The target is the DNA mismatch repair protein MutS from a Chitinophagaceae bacterium, possibly just one domain of it.

Target sequence: MGRIKLDLHDIYNNSKAIDHALQSAFEQAVEKKIREVEIIPGKGSGQLRKKVERFLQLPHIKPLYHRIENDSKNFGRLFVYFRFDK

Starting binder: DEEKSYELFYAAKQIVRELIEETEGMDEDEALEYLQSGRFDSALDEFEALRMKAKGDESDFRYYRSAIKLALYAAVLQGDEFDPEEFFKLFSQ

Every structure and binding outcome here was predicted by computation, and none was measured.

## Trial 1

L70P + E86D made the modelled interaction much weaker than in the starting design, leaving no reliable binding arrangement. Binder L70, in helix 4, had nestled among target F26, E27, V30, H60 and L64, while binder E86, in helix 5, lay against target P59. Proline sheds hydrophobic bulk and disrupts helices, making it the likelier cause, although the shorter aspartate may have contributed.

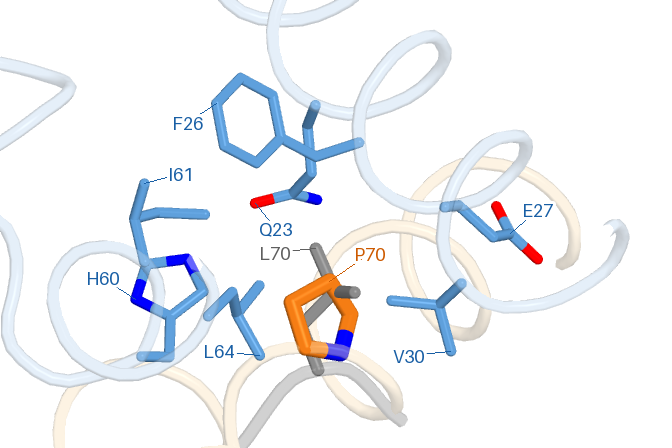
L70P overlaid on the earlier pose near target F26, V30, H60 and L64, with the old side chain gray, the new one orange and target residues blue. The close-ups each come from a single predicted structure, whose polar contacts are dashed; only those that persist from model to model count as bonds in the text.

## Trial 2

For A74V + F82H, the predicted effect was strongly negative. Binder A74, in helix 4, had sat against target H60 and P63, and the binder's loop residue F82 had grazed target P59. The variant could not be placed confidently. Valine is bulkier and less suited to helices than alanine, and histidine is more polar than phenylalanine, so either might have mattered.

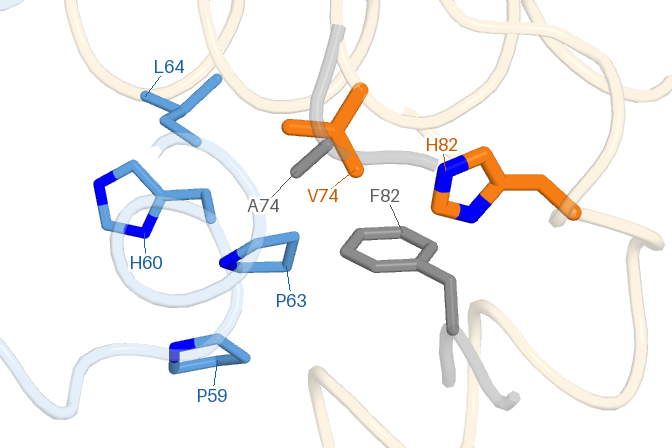
A74V + F82H beside target P59, H60, P63 and L64.

## Trial 3

D60E + F82Y left the modelled interaction essentially unchanged, and the starting design remained the running best. At binder position 60 in helix 4, glutamate kept aspartate's salt bridge to target K16, suggesting that charge mattered more than length. Binder Y82 only brushed target P59 and H60. Binder L32 gained contacts with target V30 and K33, without evident benefit.

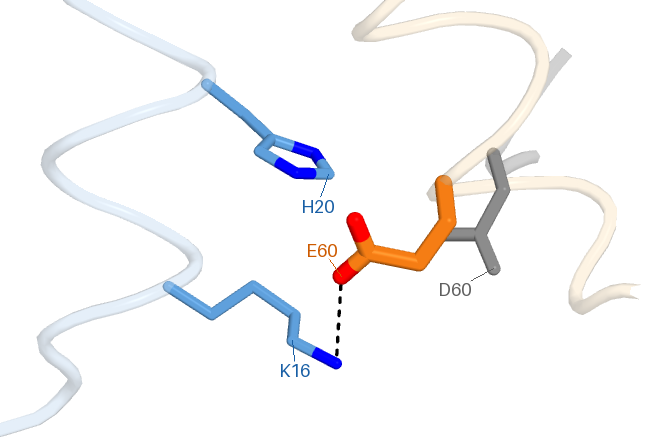
D60E with target K16 and H20.

## Trial 4

With L32V + F87Y, the modelled interaction weakened sharply and the pose became uncertain. Binder L32, in helix 2, had made no consistent target contact, whereas binder F87, in helix 5, had rested on target H60. The added hydroxyl may have fitted poorly, or valine may have unsettled the binder's fold.

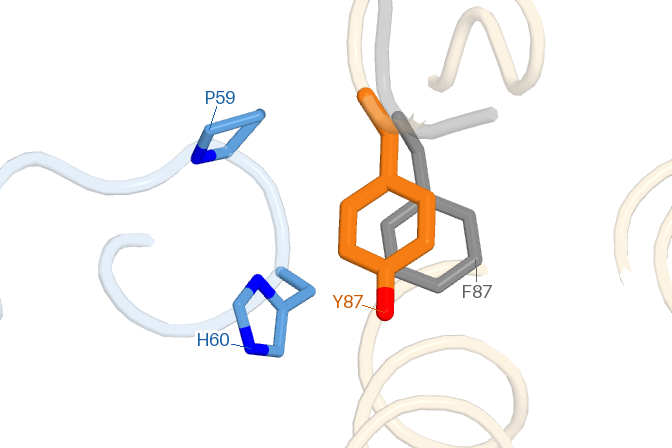
F87Y next to target P59 and H60.

## Trial 5

The predicted effect of E28K + Q36M, both in binder helix 2, was negative. Binder position 28, previously out of contact, now grazed target D85, while position 36 lost its faint touch on target K33. Binder L70 also lost contact with target H60, perhaps reflecting a small shift that outweighed any attraction between lysine and aspartate.

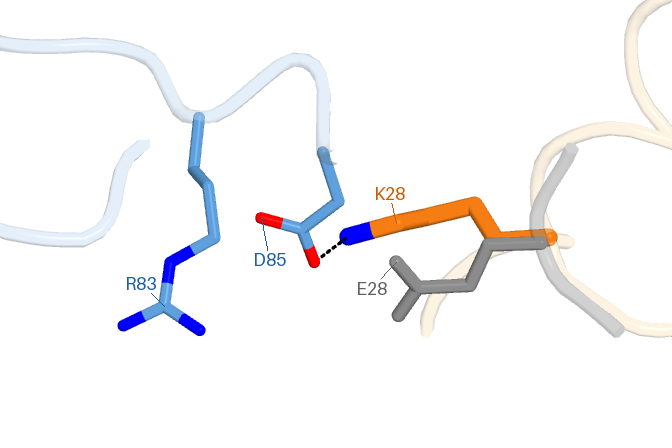
E28K near target R83 and D85, with the old binder overlaid on the new pose.

## Trial 6

K69I + L90I made the modelled interaction stronger and became the running best. In binder helix 4, K69 had contacted target E27 and formed a salt bridge with target E31, and isoleucine kept only the E27 contact. In helix 5, binder position 90 lost its light contact with target P59 and H60.

Elsewhere, binder D57 gained a salt bridge to target K16, and binder L77 a backbone hydrogen bond with target R83. The benefit may therefore have come from a slight reseating of the binder, and neither mutation can be credited alone.

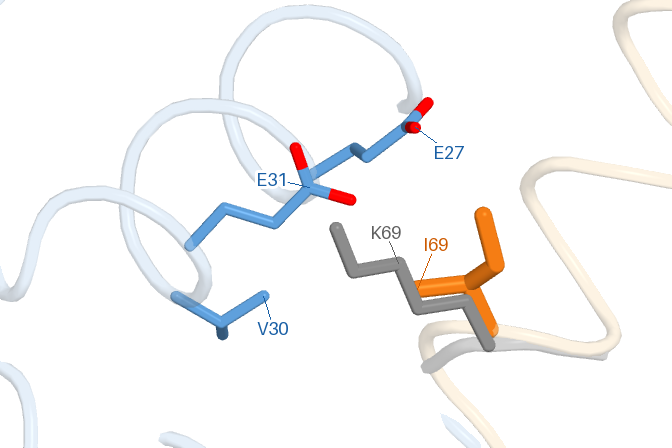
K69I alongside target E27, V30 and E31.

## Trial 7

Added to the new running best, S66K + A74V had a large negative predicted effect, with no dependable pose. Binder S66, in helix 4, had touched target Q23 and hydrogen-bonded to target E27. Lysine complements glutamate in charge but may have been too long here, and valine again added bulk beside target H60 and P63.

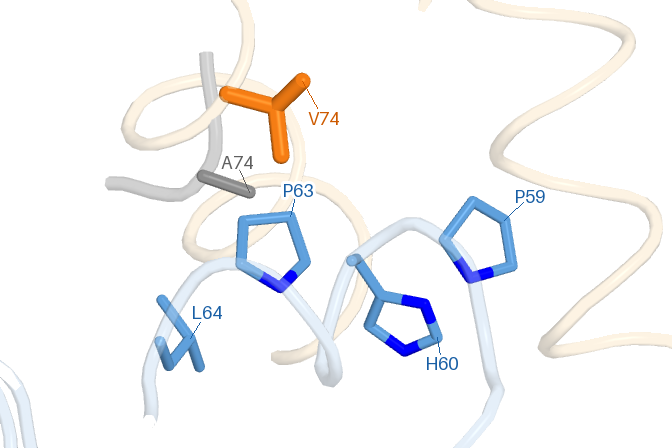
A74V overlaid on the earlier pose, near target P59, H60, P63 and L64.

## Trial 8

The modelled interaction became far weaker with Y63N + L70Y, and the binder's placement was unresolved. Binder Y63, in helix 4, had lain along target D19 and Q23, with a backbone hydrogen bond to the latter. Asparagine offers much less surface, while tyrosine at binder position 70 may have fitted poorly in the space leucine had filled.

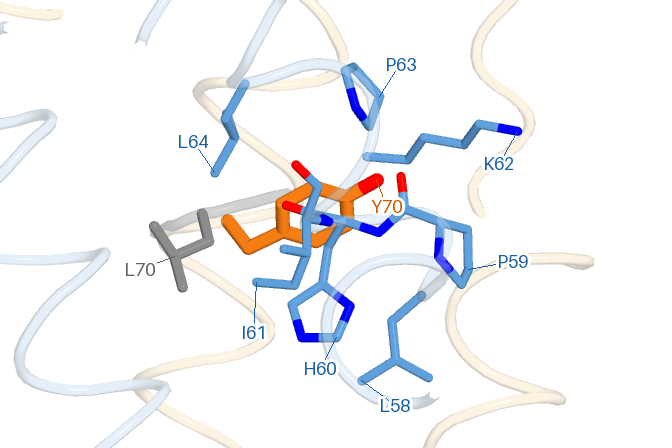
L70Y overlaid on the earlier pose, beside target H60, I61, P63 and L64.

## Trial 9

L77N + F87Q weakened the modelled interaction greatly, and no trustworthy pose emerged. Binder L77, late in helix 4, had leaned on target L64 and R83, and binder F87 on target H60. Replacing both with polar amides probably removed useful hydrophobic packing.

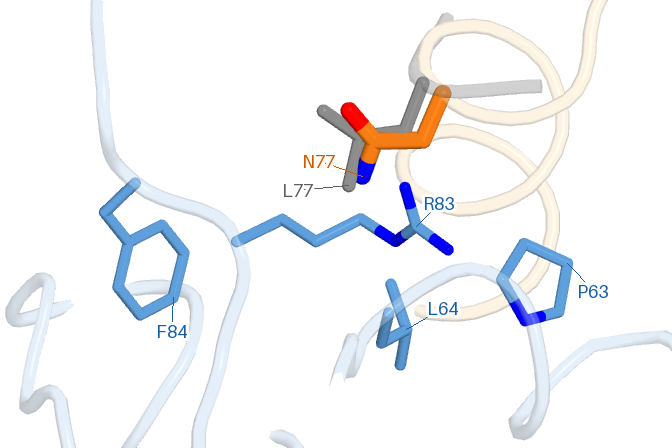
L77N near target P63, L64, R83 and F84.

## Trial 10

For L70R + A74L, the predicted effect was heavily negative, and the complex could not be modelled with confidence. Arginine brought a charge to the largely nonpolar site around target F26, V30 and L64. One helical turn away, leucine may have crowded target H60 and P63, where alanine had fitted.

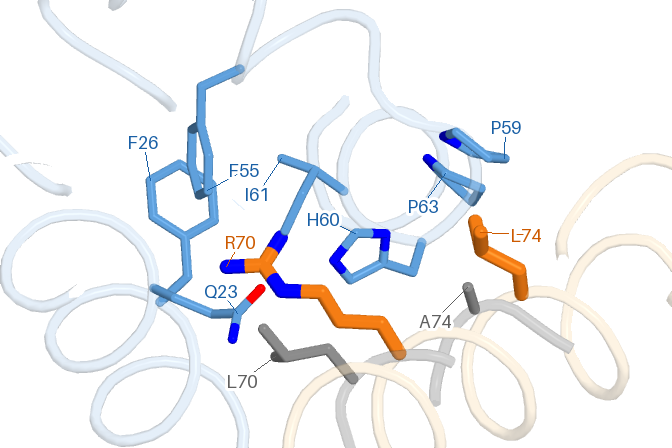
L70R + A74L overlaid on the earlier pose, among target F26, F55, H60 and P63.

## Trial 11

Q36M + Y63I gave a much weaker modelled interaction and no settled pose. Binder Q36 had only skimmed target V30, E31 and K33, so losing binder Y63 from target D19 and Q23 seemed the likelier cause. Isoleucine, like asparagine, lacks tyrosine's broad ring. However, Q36M had also been part of the setback in trial 5.

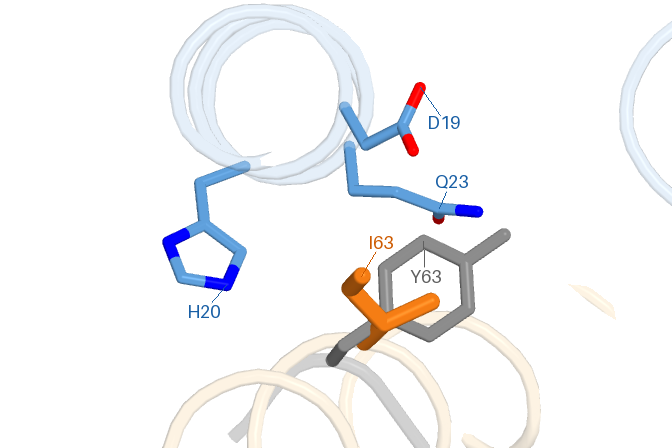
Y63I facing target D19, H20 and Q23.

## Trial 12

A strongly negative predicted effect followed R62M + L70K, with the pose again in doubt. Binder R62, in helix 4, had no lasting target contact. Lysine at binder position 70 could in principle pair with target E27, but it probably replaced leucine's fit against target F26 and L64 poorly.

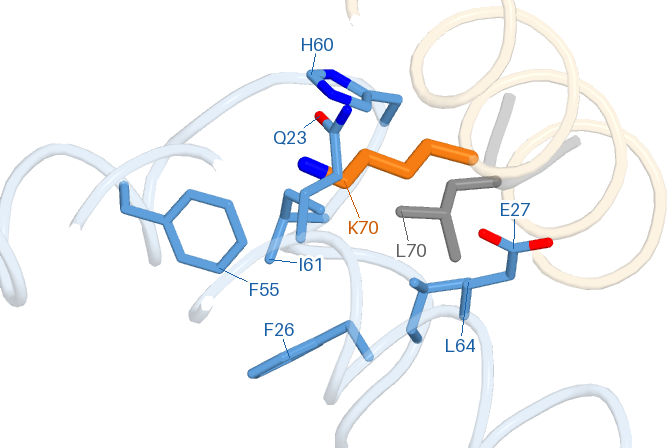
L70K overlaid on the earlier pose, near target F26, E27, H60 and L64.

## Trial 13

With Y73F + L77D, the modelled interaction got much weaker and no convincing arrangement remained. Binder Y73, in helix 4, had contacted target V30 and F84, and phenylalanine removed only its hydroxyl. Aspartate was the more drastic change: despite the nearby target R83, it put a short, charged group where leucine had met target L64.

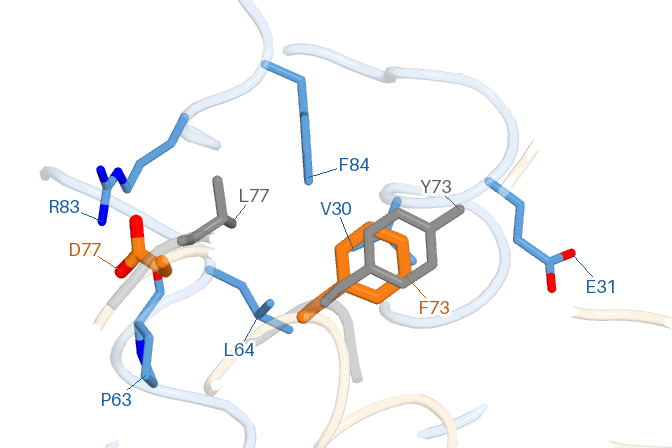
Y73F + L77D overlaid on the earlier pose, near target V30, L64, R83 and F84.

## Trial 14

The predicted effect of L70A + E86R was severely negative, without a reliable pose. Alanine suits a helix but would leave most of leucine's space against target F26, V30 and L64 empty. The charge reversal at binder position 86, beside target P59, could have added to the loss.

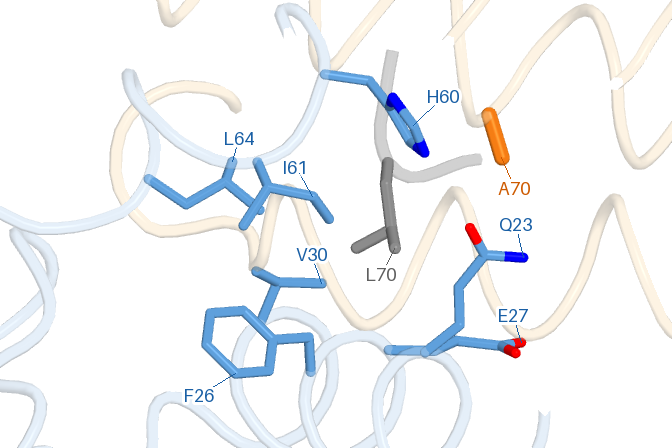
L70A overlaid on the earlier pose, facing target F26, V30, H60 and L64.

## Trial 15

L32Y + A74M weakened the modelled interaction markedly and left the binding arrangement unclear. In the running best, binder L32 touched target F84 and binder A74 sat against target H60 and P63. Both replacements were larger, so crowding at either site was plausible.

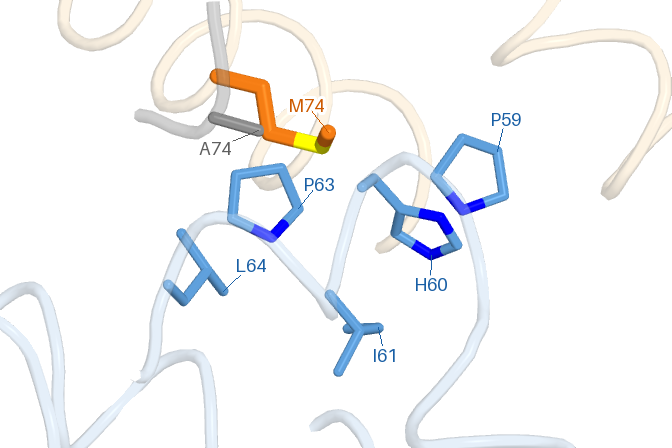
A74M overlaid on the earlier pose, near target H60, I61, P63 and L64.

## Trial 16

For L35I + Q78R, the predicted effect was positive, and both mutations joined the running best. Binder position 35, in helix 2, had no consistent target contact before or after. In the binder loop following helix 4, Q78 had touched target P63. Arginine kept that contact, formed a salt bridge with target D85, and lay against target R83, hydrogen-bonding to its backbone despite their like charges.

Binder E81 gained a salt bridge to target R83, possibly offsetting that repulsion, and binder F82 settled against target P59. Meanwhile, binder L32 lost target F84, and binder L77 lost target L64 and its hydrogen bond with R83. The new polar network plausibly explained the gain, though Q78R was not tested alone.

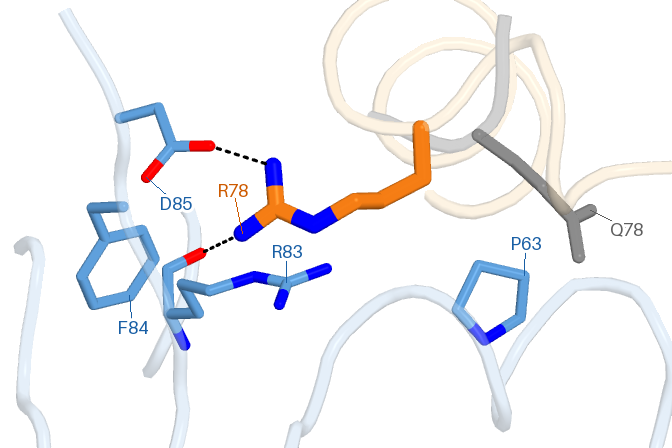
Q78R with target P63, R83, F84 and D85.

## Trial 17

Relative to this running best, L70M + Y73I made the modelled interaction far weaker, with no confident placement. Both replacements were hydrophobic, which suggested that shape also mattered. Flexible methionine may not have reproduced leucine's fit near target F26 and L64, and isoleucine may not have covered target V30 as tyrosine had.

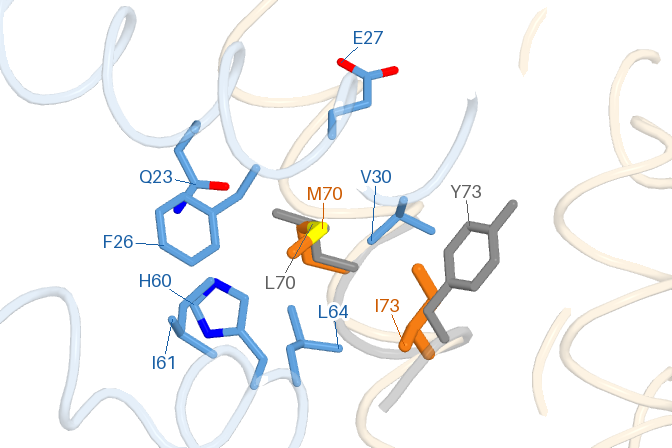
L70M + Y73I among target F26, E27, V30, H60 and L64.

## Trial 18

A74V + F87S had a large negative predicted effect, although a pose was retained. Binder V74 kept target H60 and P63 and also reached target L64, which binder Y73 gained and binder L70 lost. Binder S87 still touched target H60 and made a backbone hydrogen bond with it, but gave up phenylalanine's contact with target P59. Valine could thus be accommodated, but perhaps by displacing leucine, and the lost ring may also have been costly.

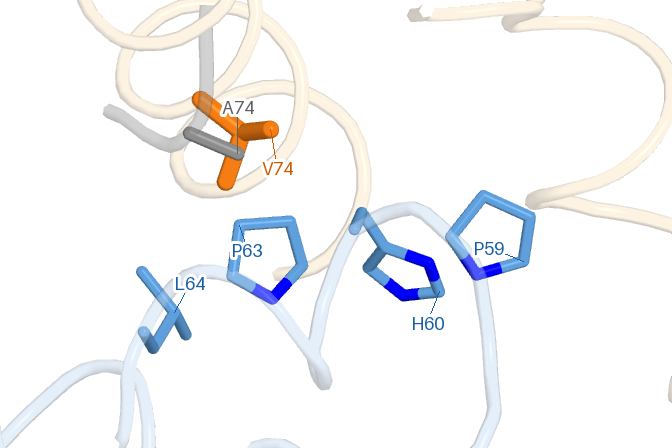
A74V against target P59, H60, P63 and L64.

## What the target wants from a binder

The overall best came from trial 16 and carried L35I + K69I + Q78R + L90I. Its modelled interaction was much stronger than the starting design's, with a confidently predicted interface.

Final binder: DEEKSYELFYAAKQIVRELIEETEGMDEDEALEYIQSGRFDSALDEFEALRMKAKGDESDFRYYRSAIILALYAAVLRGDEFDPEEFFKIFSQ

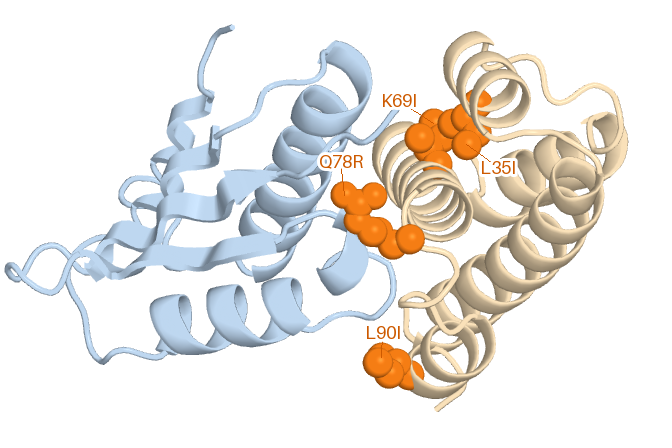
The whole final complex, with the target pale blue, the binder pale orange and side chains that differ from the start as orange spheres.

The predictions favored a close-fitting binder helix 4: leucine at 70 against target F26, V30, H60 and L64, small alanine at 74 against target H60 and P63, and tyrosines at 63 and 73 over target Q23 and V30, respectively. Binder S66 hydrogen-bonded to target E27, and F87 covered target P59 and H60.

Around this core, they favored acidic binder residues at 57 and 60 for target K16, arginine at 78 for target D85, and glutamate at 81 for target R83. The salt bridge from binder position 69 to target E31 appeared dispensable.

The changes to avoid, according to the predictions, were replacing binder L70 or Y63, enlarging A74, and making L77 or F87 more polar. Because mutations always came in pairs, these preferences remain inferences, best supported at positions 70 and 74.